Client: A single tryptophan stands out at this site, set in a helix near strands and loops. The target is a gamma-butyrobetaine hydroxylase-like N-terminal domain-containing protein from Lipirellulaceae's near-namesake family, Lacipirellulaceae, and the binder is an antibody Fv.

Target sequence: MSIISAPRDVQALRGESVLRIVWPDREDRLAFRFARGECQCAQCVNEWTGARILDPETVPLDITIEQMELVGAYAVRIHWSDGHQSGLYTWERLRKLGEQSTSSGSAS

Starting Fv: VH: EVQLQQSGPELVKPGASVKMSCKASGYTFTNNGIHWVKQKPGQGLEWIGYITIDEIMFKYNEKFKGKATLTSDKSSSTAYMELSSLASEDSAVYYCARSDYRYVFGYWGQGTLVTVSA VL: NIMMTQSPSSLAVSAGEKVTMSCKSSQSIFYSGFNINFLAWYQQKPGQSPKLLIYWASTRASGVPDRFTGSGSGTDFTLTISSVQAEDLAVYYCHQDFIDQTFGGGTKLEIK

Backbone model:
């Protein structure tokens, strides 16, 4: 069982619309629209039921990151161009999103 | 070898602004942040905030919002701090320090002395 | 905010003596996700910048002599110097970066 650690680097690559995350063992690249649609804050997910409040299809196609800030040693808060800034992403969450992105394929 | 070279001492009048620099050398200036720390004469250390070279990741200690403005210039590998509306309580040594994913300040500049004198 | 309290504020010892100094946080700075206490110790000699001694509570930074030992977990941390040398004259600061950045008030060590 691998212990998750903080990433070596986190970059918002605005020209590519991707969040680049460099882990000690791998690199993940999360599309901004995907990461925005996966926000877990109380405005995006009902905290009591777990149901998604945010419809990912309503996220602008040109969504981008305007600012980020570390939250302690365990997370990053992302300020999105749609004005959303309550989104906190733990390093564990970002790792799971990266793994889900590389393991998810379309049924064909 | 990583080095952080800070700009020289500043003697300034109350109400003025000062902008100081912290130039990094001896490593590729990654997206790890440059932090700023205040130390008044004979006193302890107080964290001001940090900024990355692309200026996308930054945070200020609430006590210093409106007082300090952090910027950086990737082409020169230099971080800057501007202090505005200077007052006697702003007289201090200001350090820059580099962090990495371990969240430690392994490298410190030599400090910039700011003296606010009427 | 996590407050960091250091004690004693100052002490004086003879060269060769063992010293211990305390750092207490107002809340736990242990992150179970990484199994790490986000506690560091810095040394600041007169007229110099701070220098990293210990990180993650007990990991000695490169080039730091073996006489410096960090210990503790959660809210209670200790820096120990097993045999103090004249060059250890400094103020020692603890620091947490679990939630924001907070330094302790420092412990001044003088050598008799």
């Amino acid at each position: 069982m691998s212990i998750i650690s903080a990433p070596r680097d986190v970059q918002a690559l605005r020209g590519e619309s991707v969040l680049r995350i460099v882990w000690p063992d791998r690199e993940d690249r999360l599309a901004f629209r995907f990461a925005r649609g996966e926000c877990q804050c109380a405005q995006c997910v009902n905290e009591w039921t777990g149901a998604r409040i945010l419809d990912p299809e309503t996220v602008p196609l040109d969504i981008t990151i305007e600012q980020m800030e570390l939250v302690g040693a365990y997370a990053v808060r992302i300020h999105w161009s749609d004005g959303h800034q309550s989104g906190l992403y733990t390093w564990e969450r970002l790792r799971k999103l990266g793994e889900q992105s590389t393991s998810s394929g379309s049924a064909s | 070898e990583v080095q952080l070279q800070q700009s020289g001492p500043e003697l300034v009048k109350p109400g003025a602004s000062v902008k100081m620099s912290c130039k990094a050398s001896g490593y590729t200036f990654t997206n790890n942040g440059i932090h700023w720390v205040k130390q008044k004469p004979g006193q302890g250390l107080e964290w001001i905030g940090y900024i990355t070279i692309d200026e996308i990741m930054f945070k200020y200690n609430e006590k210093f919002k409106g007082k300090a403005t952090l910027t950086s210039d990737k082409s020169s590998s230099t971080a800057y701090m501007e202090l505005s509306s200077l007052a006697s309580e702003d007289s201090a040594v200001y350090y820059c320090a580099r962090s990495d994913y371990r969240y430690v300040f392994g490298y410190w500049g030599q400090g910039t002395l700011v003296t606010v004198s009427a | 905010n996590i407050m960091m309290t250091q004690s004693p504020s100052s002490l004086a010892v003879s060269a060769g003596e063992k010293v211990t100094m305390s750092c207490k946080s107002s809340q736990s700075i242990f992150y179970s996700g990484f199994n790490i206490n986000f506690l560091a110790w810095y040394q600041q000699k007169p007229g110099q910048s701070p220098k990293l001694l210990i990180y993650w509570a007990s990991t000695r930074a490169s080039g730091v002599p073996d006489r410096f030992t960090g210990s503790g977990s959660g809210t209670d941390f200790t820096l120990t110097i097993s045999s103090v040398q004249a060059e250890d004259l400094a103020v020692y600061y603890c620091h947490q970066d679990f939630i924001d950045q907070t330094f302790g008030g420092g412990t001044k060590l003088e050598i008799k």

Consultant: That tryptophan is the target's Trp91. Numbering runs sequentially along each chain, and antibody residues carry VH or VL. All structures and binding changes here come from a model's assessment of each variant's interface, not from measurement. Each trial builds on the best design so far, the reference.

Client: What does VH isoleucine 56 to valine do?

Consultant: Predicted affinity falls. Ile56, in CDR-H2, lies against the target's Ala12, Arg14, Gln67 and Met68 and forms a backbone hydrogen bond with Met68. Valine keeps that bond but, one carbon smaller, no longer reaches Ala12 or Arg14, which probably accounts for the loss.

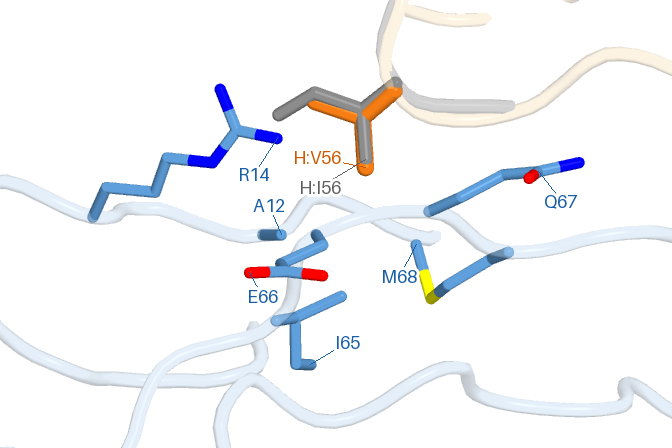
VH isoleucine 56 to valine near Ala12, Arg14, Gln67 and Met68, with the old side chain gray, the new one orange and target residues blue. Throughout, dashed lines are the polar contacts of just the one model drawn; the description keeps to bonds found in a majority of the models.

Client: And VH lysine 59 to aspartate?

Consultant: This is expected to be a weaker binder. The lysine rests against the target's Glu69, whereas aspartate puts a negative charge beside that acid, so repulsion is the likely cost. VL Tyr31 also loses its packing against the target's Glu92.

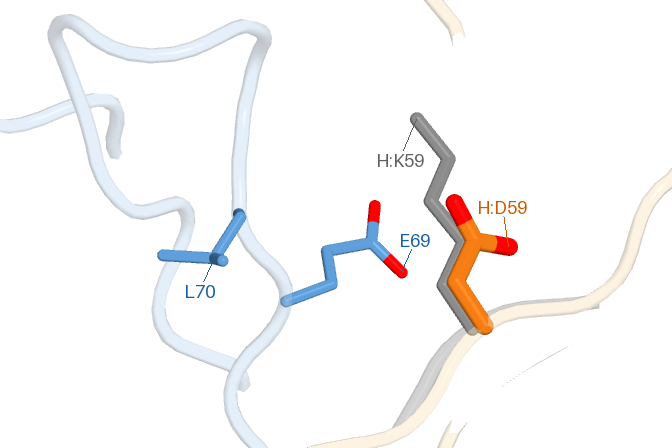
VH lysine 59 to aspartate, with the target's Glu69 and Leu70.

Client: How does VH tyrosine 50 to tryptophan fare?

Consultant: It comes out far behind in the prediction. Tyr50 touches the target's Leu70 and hydrogen-bonds to its backbone. Tryptophan is bulkier and lacks the hydroxyl, and either difference could matter, but the model cannot place this variant reliably enough to say.

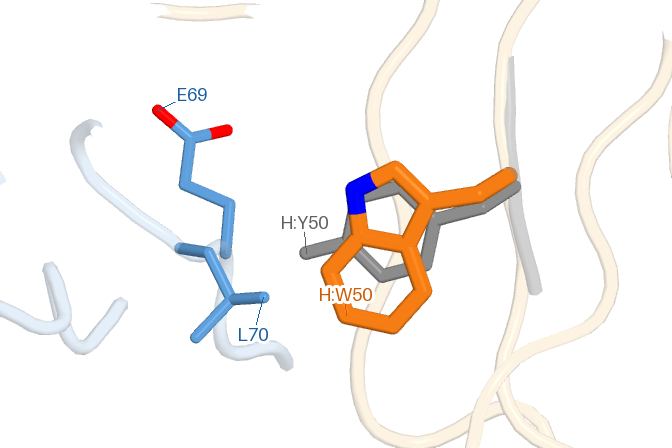
VH tyrosine 50 to tryptophan, laid onto the earlier design's pose, with the target's Glu69 and Leu70.

Client: What about VL phenylalanine 38 to tryptophan?

Consultant: Predicted affinity falls. Both rings meet the target's Ala73 from CDR-L1, so the contacts leave the result unexplained. The larger ring finds no new partner and may simply fit less comfortably.

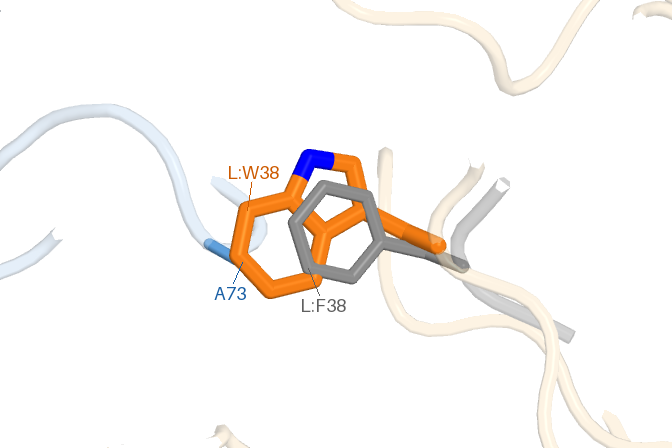
VL phenylalanine 38 to tryptophan, with the target's Ala73.

Client: In the same loop, VL phenylalanine 34 to leucine?

Consultant: The variant is expected to be a much weaker binder. Phe34 spans the target's N-terminal loop, at Ile4, Ser5 and Ala6, and the helix at Trp91. With leucine there is no trustworthy pose, so it is only an inference that bridging them takes a broad ring.

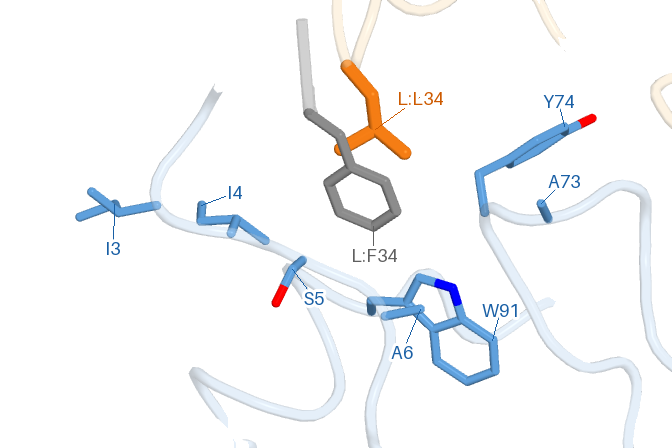
VL phenylalanine 34 to leucine, with target residues including Ile4, Ser5, Ala6 and Trp91.

Client: What happens with VH phenylalanine 58 to valine?

Consultant: Predicted affinity falls steeply. Phe58 lies against the target's Gln67, and its backbone pairs with that of Met68. Valine could in principle make the same backbone bond, yet its binding mode is uncertain, suggesting that the ring helps seat CDR-H2 along this strand.

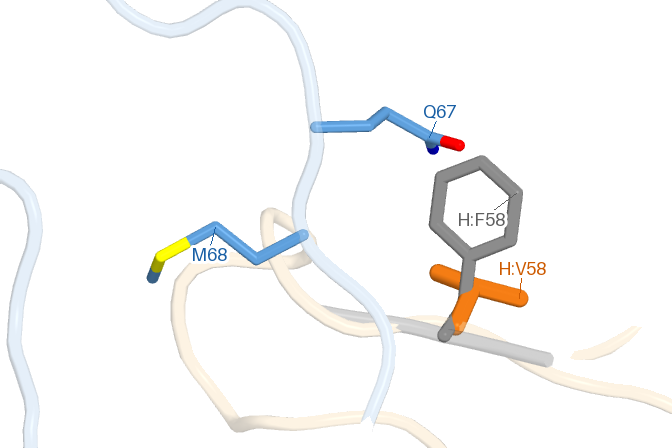
VH phenylalanine 58 to valine, with the target's Gln67 and Met68.

Client: And VL aspartate 97 to asparagine?

Consultant: It comes out ahead in the prediction and becomes the reference. In CDR-L3, the aspartate only grazes the target's Gly72 and Ala73, and asparagine just brushes Ala73, so contacts explain little. Perhaps it helps to shed a charge beside this uncharged loop while keeping a small, polar shape.

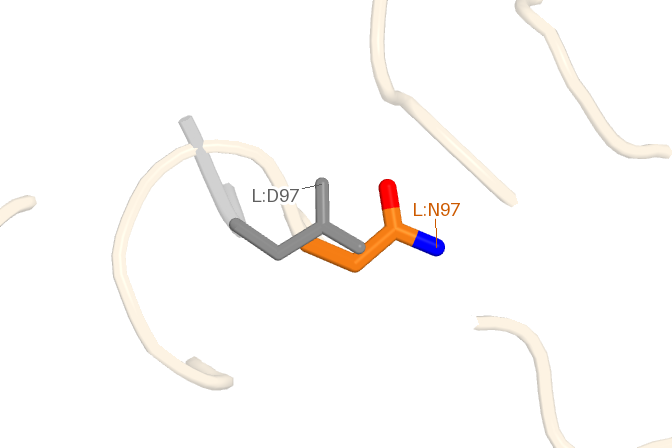
VL aspartate 97 to asparagine, with no target residue close enough to be drawn.

Client: From there, what does VL asparagine 97 to isoleucine do?

Consultant: Predicted affinity falls sharply. Ile97 makes a backbone hydrogen bond with the target's Ala73, but neighbouring VL Phe98 loses its own bond to that residue. The branched, hydrophobic side chain may shift how the loop sits. Being neutral is apparently not enough, and Asn97 stays.

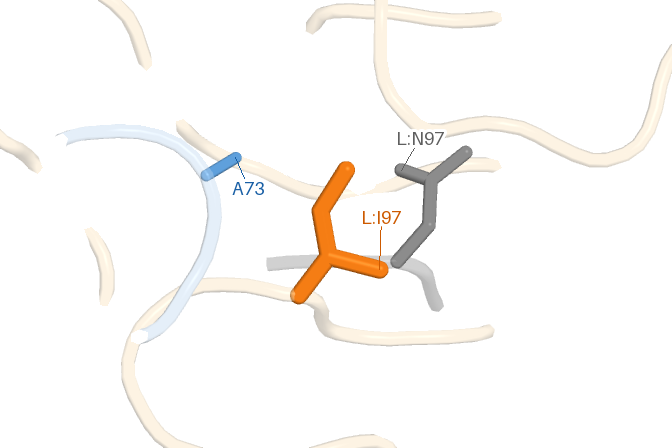
VL asparagine 97 to isoleucine, with the target's Ala73.

Client: With Asn97 in place, how does VL phenylalanine 34 to leucine fare?

Consultant: It is expected to be a weaker binder. Here the ring touches the target's Ile3, Ile4, Ser5, Ala6 and Trp91, while leucine retains only Ile4. VH Met57 gains contact with the target's Glu69, which seemingly cannot offset the lost bridge.

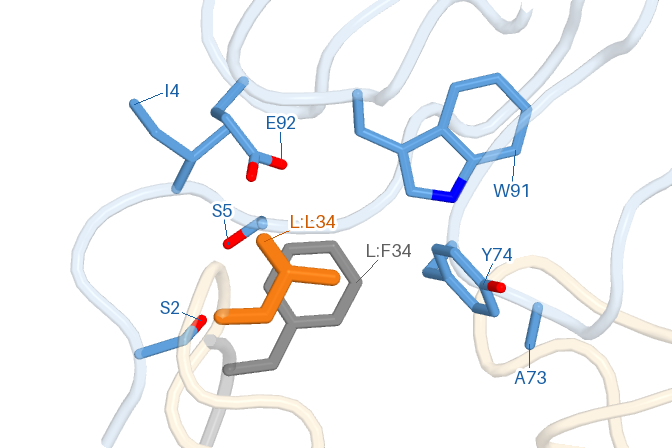
VL phenylalanine 34 to leucine, with target residues including Ile4, Ser5 and Trp91.

Client: Turning to CDR-H3, VH tyrosine 101 to methionine?

Consultant: That comes out far behind in the prediction. Tyrosine sits against the target's Arg8, and methionine spreads across Pro7, Arg8, Asp9 and Val10. Wider contact need not be better contact: an aromatic face can pair with arginine's flat, charged group in a way a flexible chain cannot.

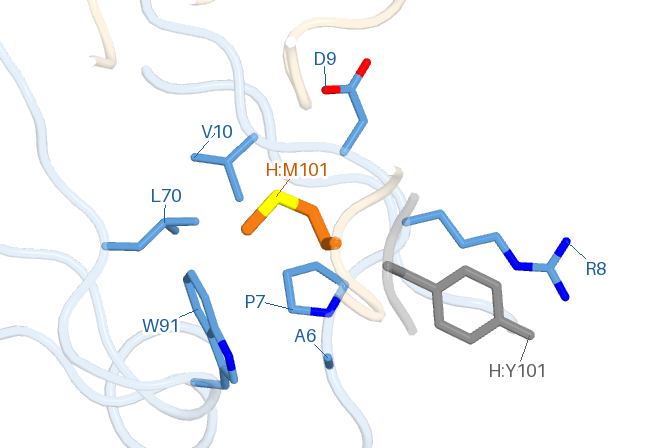
VH tyrosine 101 to methionine, with target residues including Pro7, Arg8, Asp9 and Val10.

Client: And VH tyrosine 101 to aspartate?

Consultant: Predicted affinity falls a long way. Aspartate still touches the target's Arg8, but no salt bridge appears. Elsewhere, VL Phe98 loses its backbone bond to Ala73 and VL Phe34 trades Ala6 for Tyr74, while VH Met57 and VH Tyr103 pick up packing on Glu69 and Trp91. Losing the ring may unsettle the wider interface.

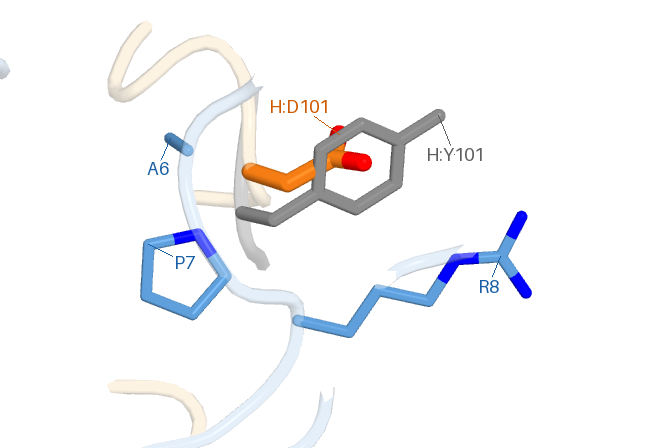
VH tyrosine 101 to aspartate, with the target's Ala6, Pro7 and Arg8.

Client: What about VL phenylalanine 98 to leucine?

Consultant: The prediction puts it behind. Leucine preserves both the backbone bond to the target's Ala73 and the contact with Tyr74, and VH Met57 gains Glu69. Nothing there explains the drop, though a ring may complement Tyr74 better.

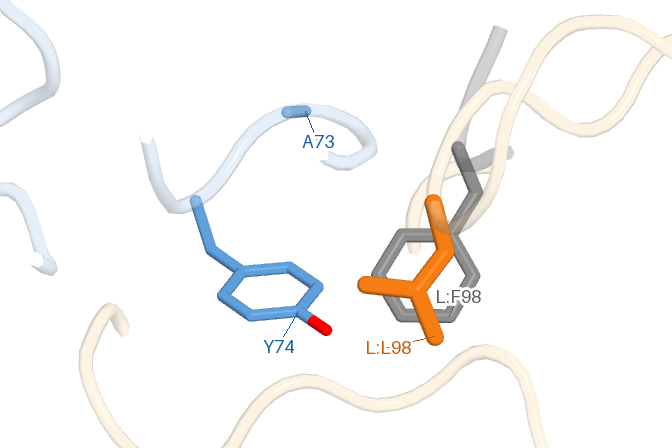
VL phenylalanine 98 to leucine, with the target's Ala73 and Tyr74.

Client: How does VH isoleucine 56 to alanine do?

Consultant: A far weaker binder is expected, and the model finds no dependable pose. Alanine removes most of the side chain that reaches the target's Ala12, Arg14 and Gln67. Together with valine, it suggests that this spot needs filling and that deeper trimming costs more.

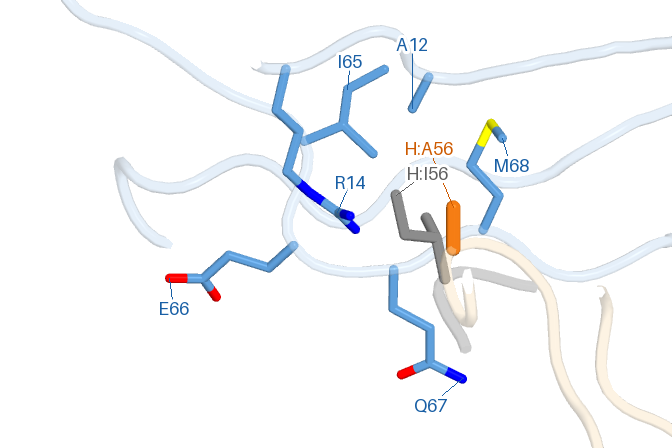
VH isoleucine 56 to alanine, with target residues including Ala12, Arg14, Gln67 and Met68.

Client: And VL phenylalanine 38 to tyrosine?

Consultant: Predicted affinity rises, so this becomes the reference, carrying Asn97 with it. The ring still meets the target's Ala73, and the added hydroxyl shows no bond to the target. The gains lie elsewhere: VH Asn31 hydrogen-bonds to the backbone of Val10, and VL Phe34 reaches Glu92. Tyrosine may adjust the fit indirectly, without tryptophan's bulk.

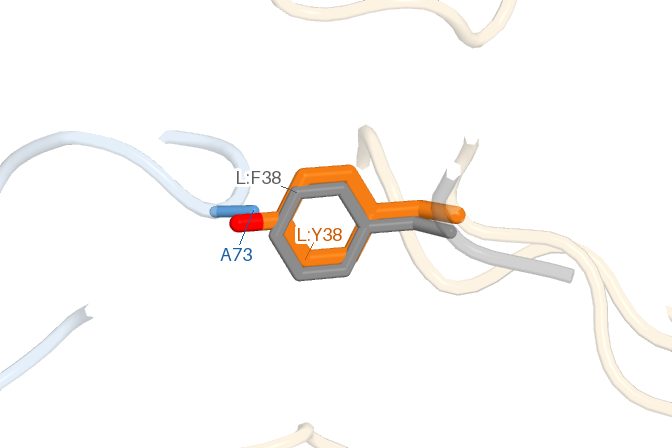
VL phenylalanine 38 to tyrosine, with the target's Ala73.

Client: What does VL glycine 33 to histidine do?

Consultant: It comes out behind in the prediction. Glycine scarcely meets the target's Ile3 and Glu92, whereas histidine presses against Glu92 and hydrogen-bonds to it. However, VH Asn31 loses its bond to Val10, VH Tyr101 loses Ser5 and VH Tyr103 loses Ala6. The local gain seems to come at the expense of VH's fit.

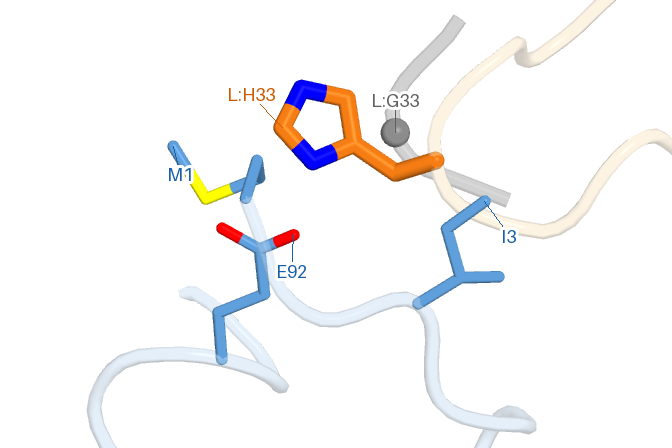
VL glycine 33 to histidine, with the target's Met1, Ile3 and Glu92.

Client: And VH tyrosine 101 to glutamate?

Consultant: Predicted affinity falls. In this reference tyrosine touches the target's Ser5 as well as Arg8, and glutamate keeps only Arg8, with no salt bridge. Alongside methionine and aspartate, this suggests that the ring matters more than an opposite charge.

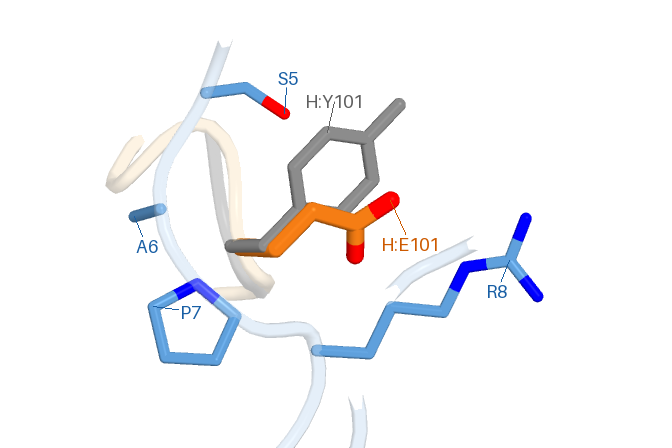
VH tyrosine 101 to glutamate, with the target's Ser5, Ala6, Pro7 and Arg8.

Client: With Tyr38 present, what about VL phenylalanine 34 to leucine?

Consultant: The prediction leaves it far behind. The ring's contacts with the target's Ile3, Ile4, Ser5, Trp91 and Glu92 shrink to Ile4 alone. VH Met57 gains Val10, but VH Asn31 loses a hydrogen bond to Asp9, VH Tyr103 loses one to Trp91, and VH Tyr101 leaves Ser5. Phe34 appears to steady contacts well beyond its own.

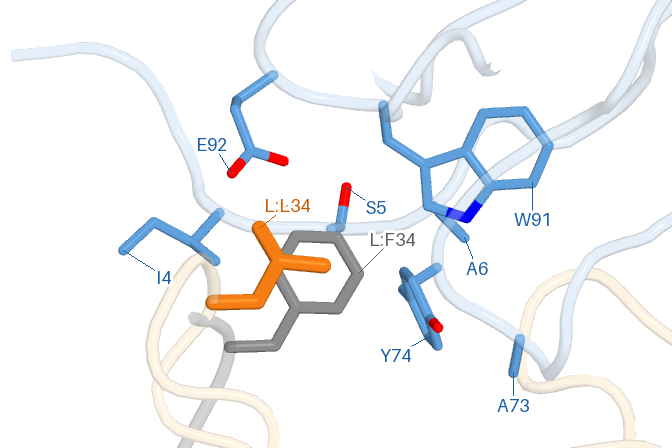
VL phenylalanine 34 to leucine, with target residues including Ile4, Ser5, Trp91 and Glu92.

Client: How does VH tyrosine 103 to phenylalanine fare?

Consultant: Predicted affinity is about the same, and the reference keeps tyrosine. Phenylalanine gives up the hydrogen bond to the target's Trp91 but still nestles against Ala6, Leu70 and Ala73. That hydrophobic packing probably matters more than the hydroxyl.

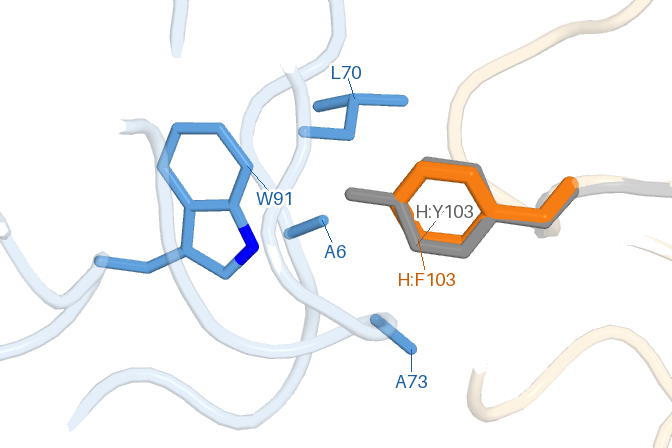
VH tyrosine 103 to phenylalanine, with the target's Ala6, Leu70, Ala73 and Trp91.

Client: Which design is best overall?

Consultant: The one combining VL aspartate 97 to asparagine with VL phenylalanine 38 to tyrosine. It is expected to be a much stronger binder than the start, and its modelled interface is confident.

Final Fv: VH: EVQLQQSGPELVKPGASVKMSCKASGYTFTNNGIHWVKQKPGQGLEWIGYITIDEIMFKYNEKFKGKATLTSDKSSSTAYMELSSLASEDSAVYYCARSDYRYVFGYWGQGTLVTVSA VL: NIMMTQSPSSLAVSAGEKVTMSCKSSQSIFYSGFNINYLAWYQQKPGQSPKLLIYWASTRASGVPDRFTGSGSGTDFTLTISSVQAEDLAVYYCHQNFIDQTFGGGTKLEIK

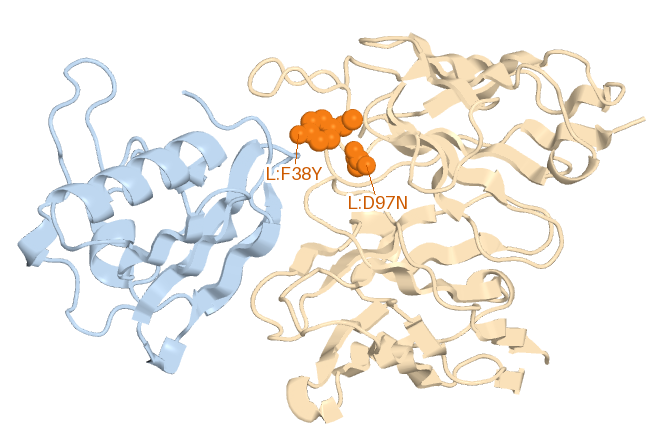
The whole final complex, with the target pale blue, the binder pale orange and the side chains that differ from the start as orange spheres.

Client: So what does this target want from a binder?

Consultant: The predictions favor backbone hydrogen bonds surrounded by well-fitted, mostly aromatic side chains. Along the target's strand from Gln67 to Leu70, that means VH Ile56 and Phe58 pairing with Met68, isoleucine reaching Ala12 and Arg14, and VH Tyr50 bonding to Leu70. VL Phe34 bridges the target's N-terminal loop and Trp91, VH Tyr101 faces Arg8, and either tyrosine or phenylalanine serves at VH 103.

Around the target's Ala73 and Tyr74, they favor tyrosine at VL 38, phenylalanine at VL 98 and small, neutral, polar asparagine at VL 97. VH Asn31 and VL Tyr31 add hydrogen bonds, to Asp9 and Val10 and to Glu92 respectively, though no trial changes them.

They argue against shrinking VH 56, giving up the rings at VH 58, VH 101, VL 34 or VL 98, and enlarging VH 50 or VL 38 to tryptophan. They also disfavor an acid beside the target's Glu69, and isoleucine at VL 97 or histidine at VL 33, where a new hydrogen bond comes at the price of established contacts.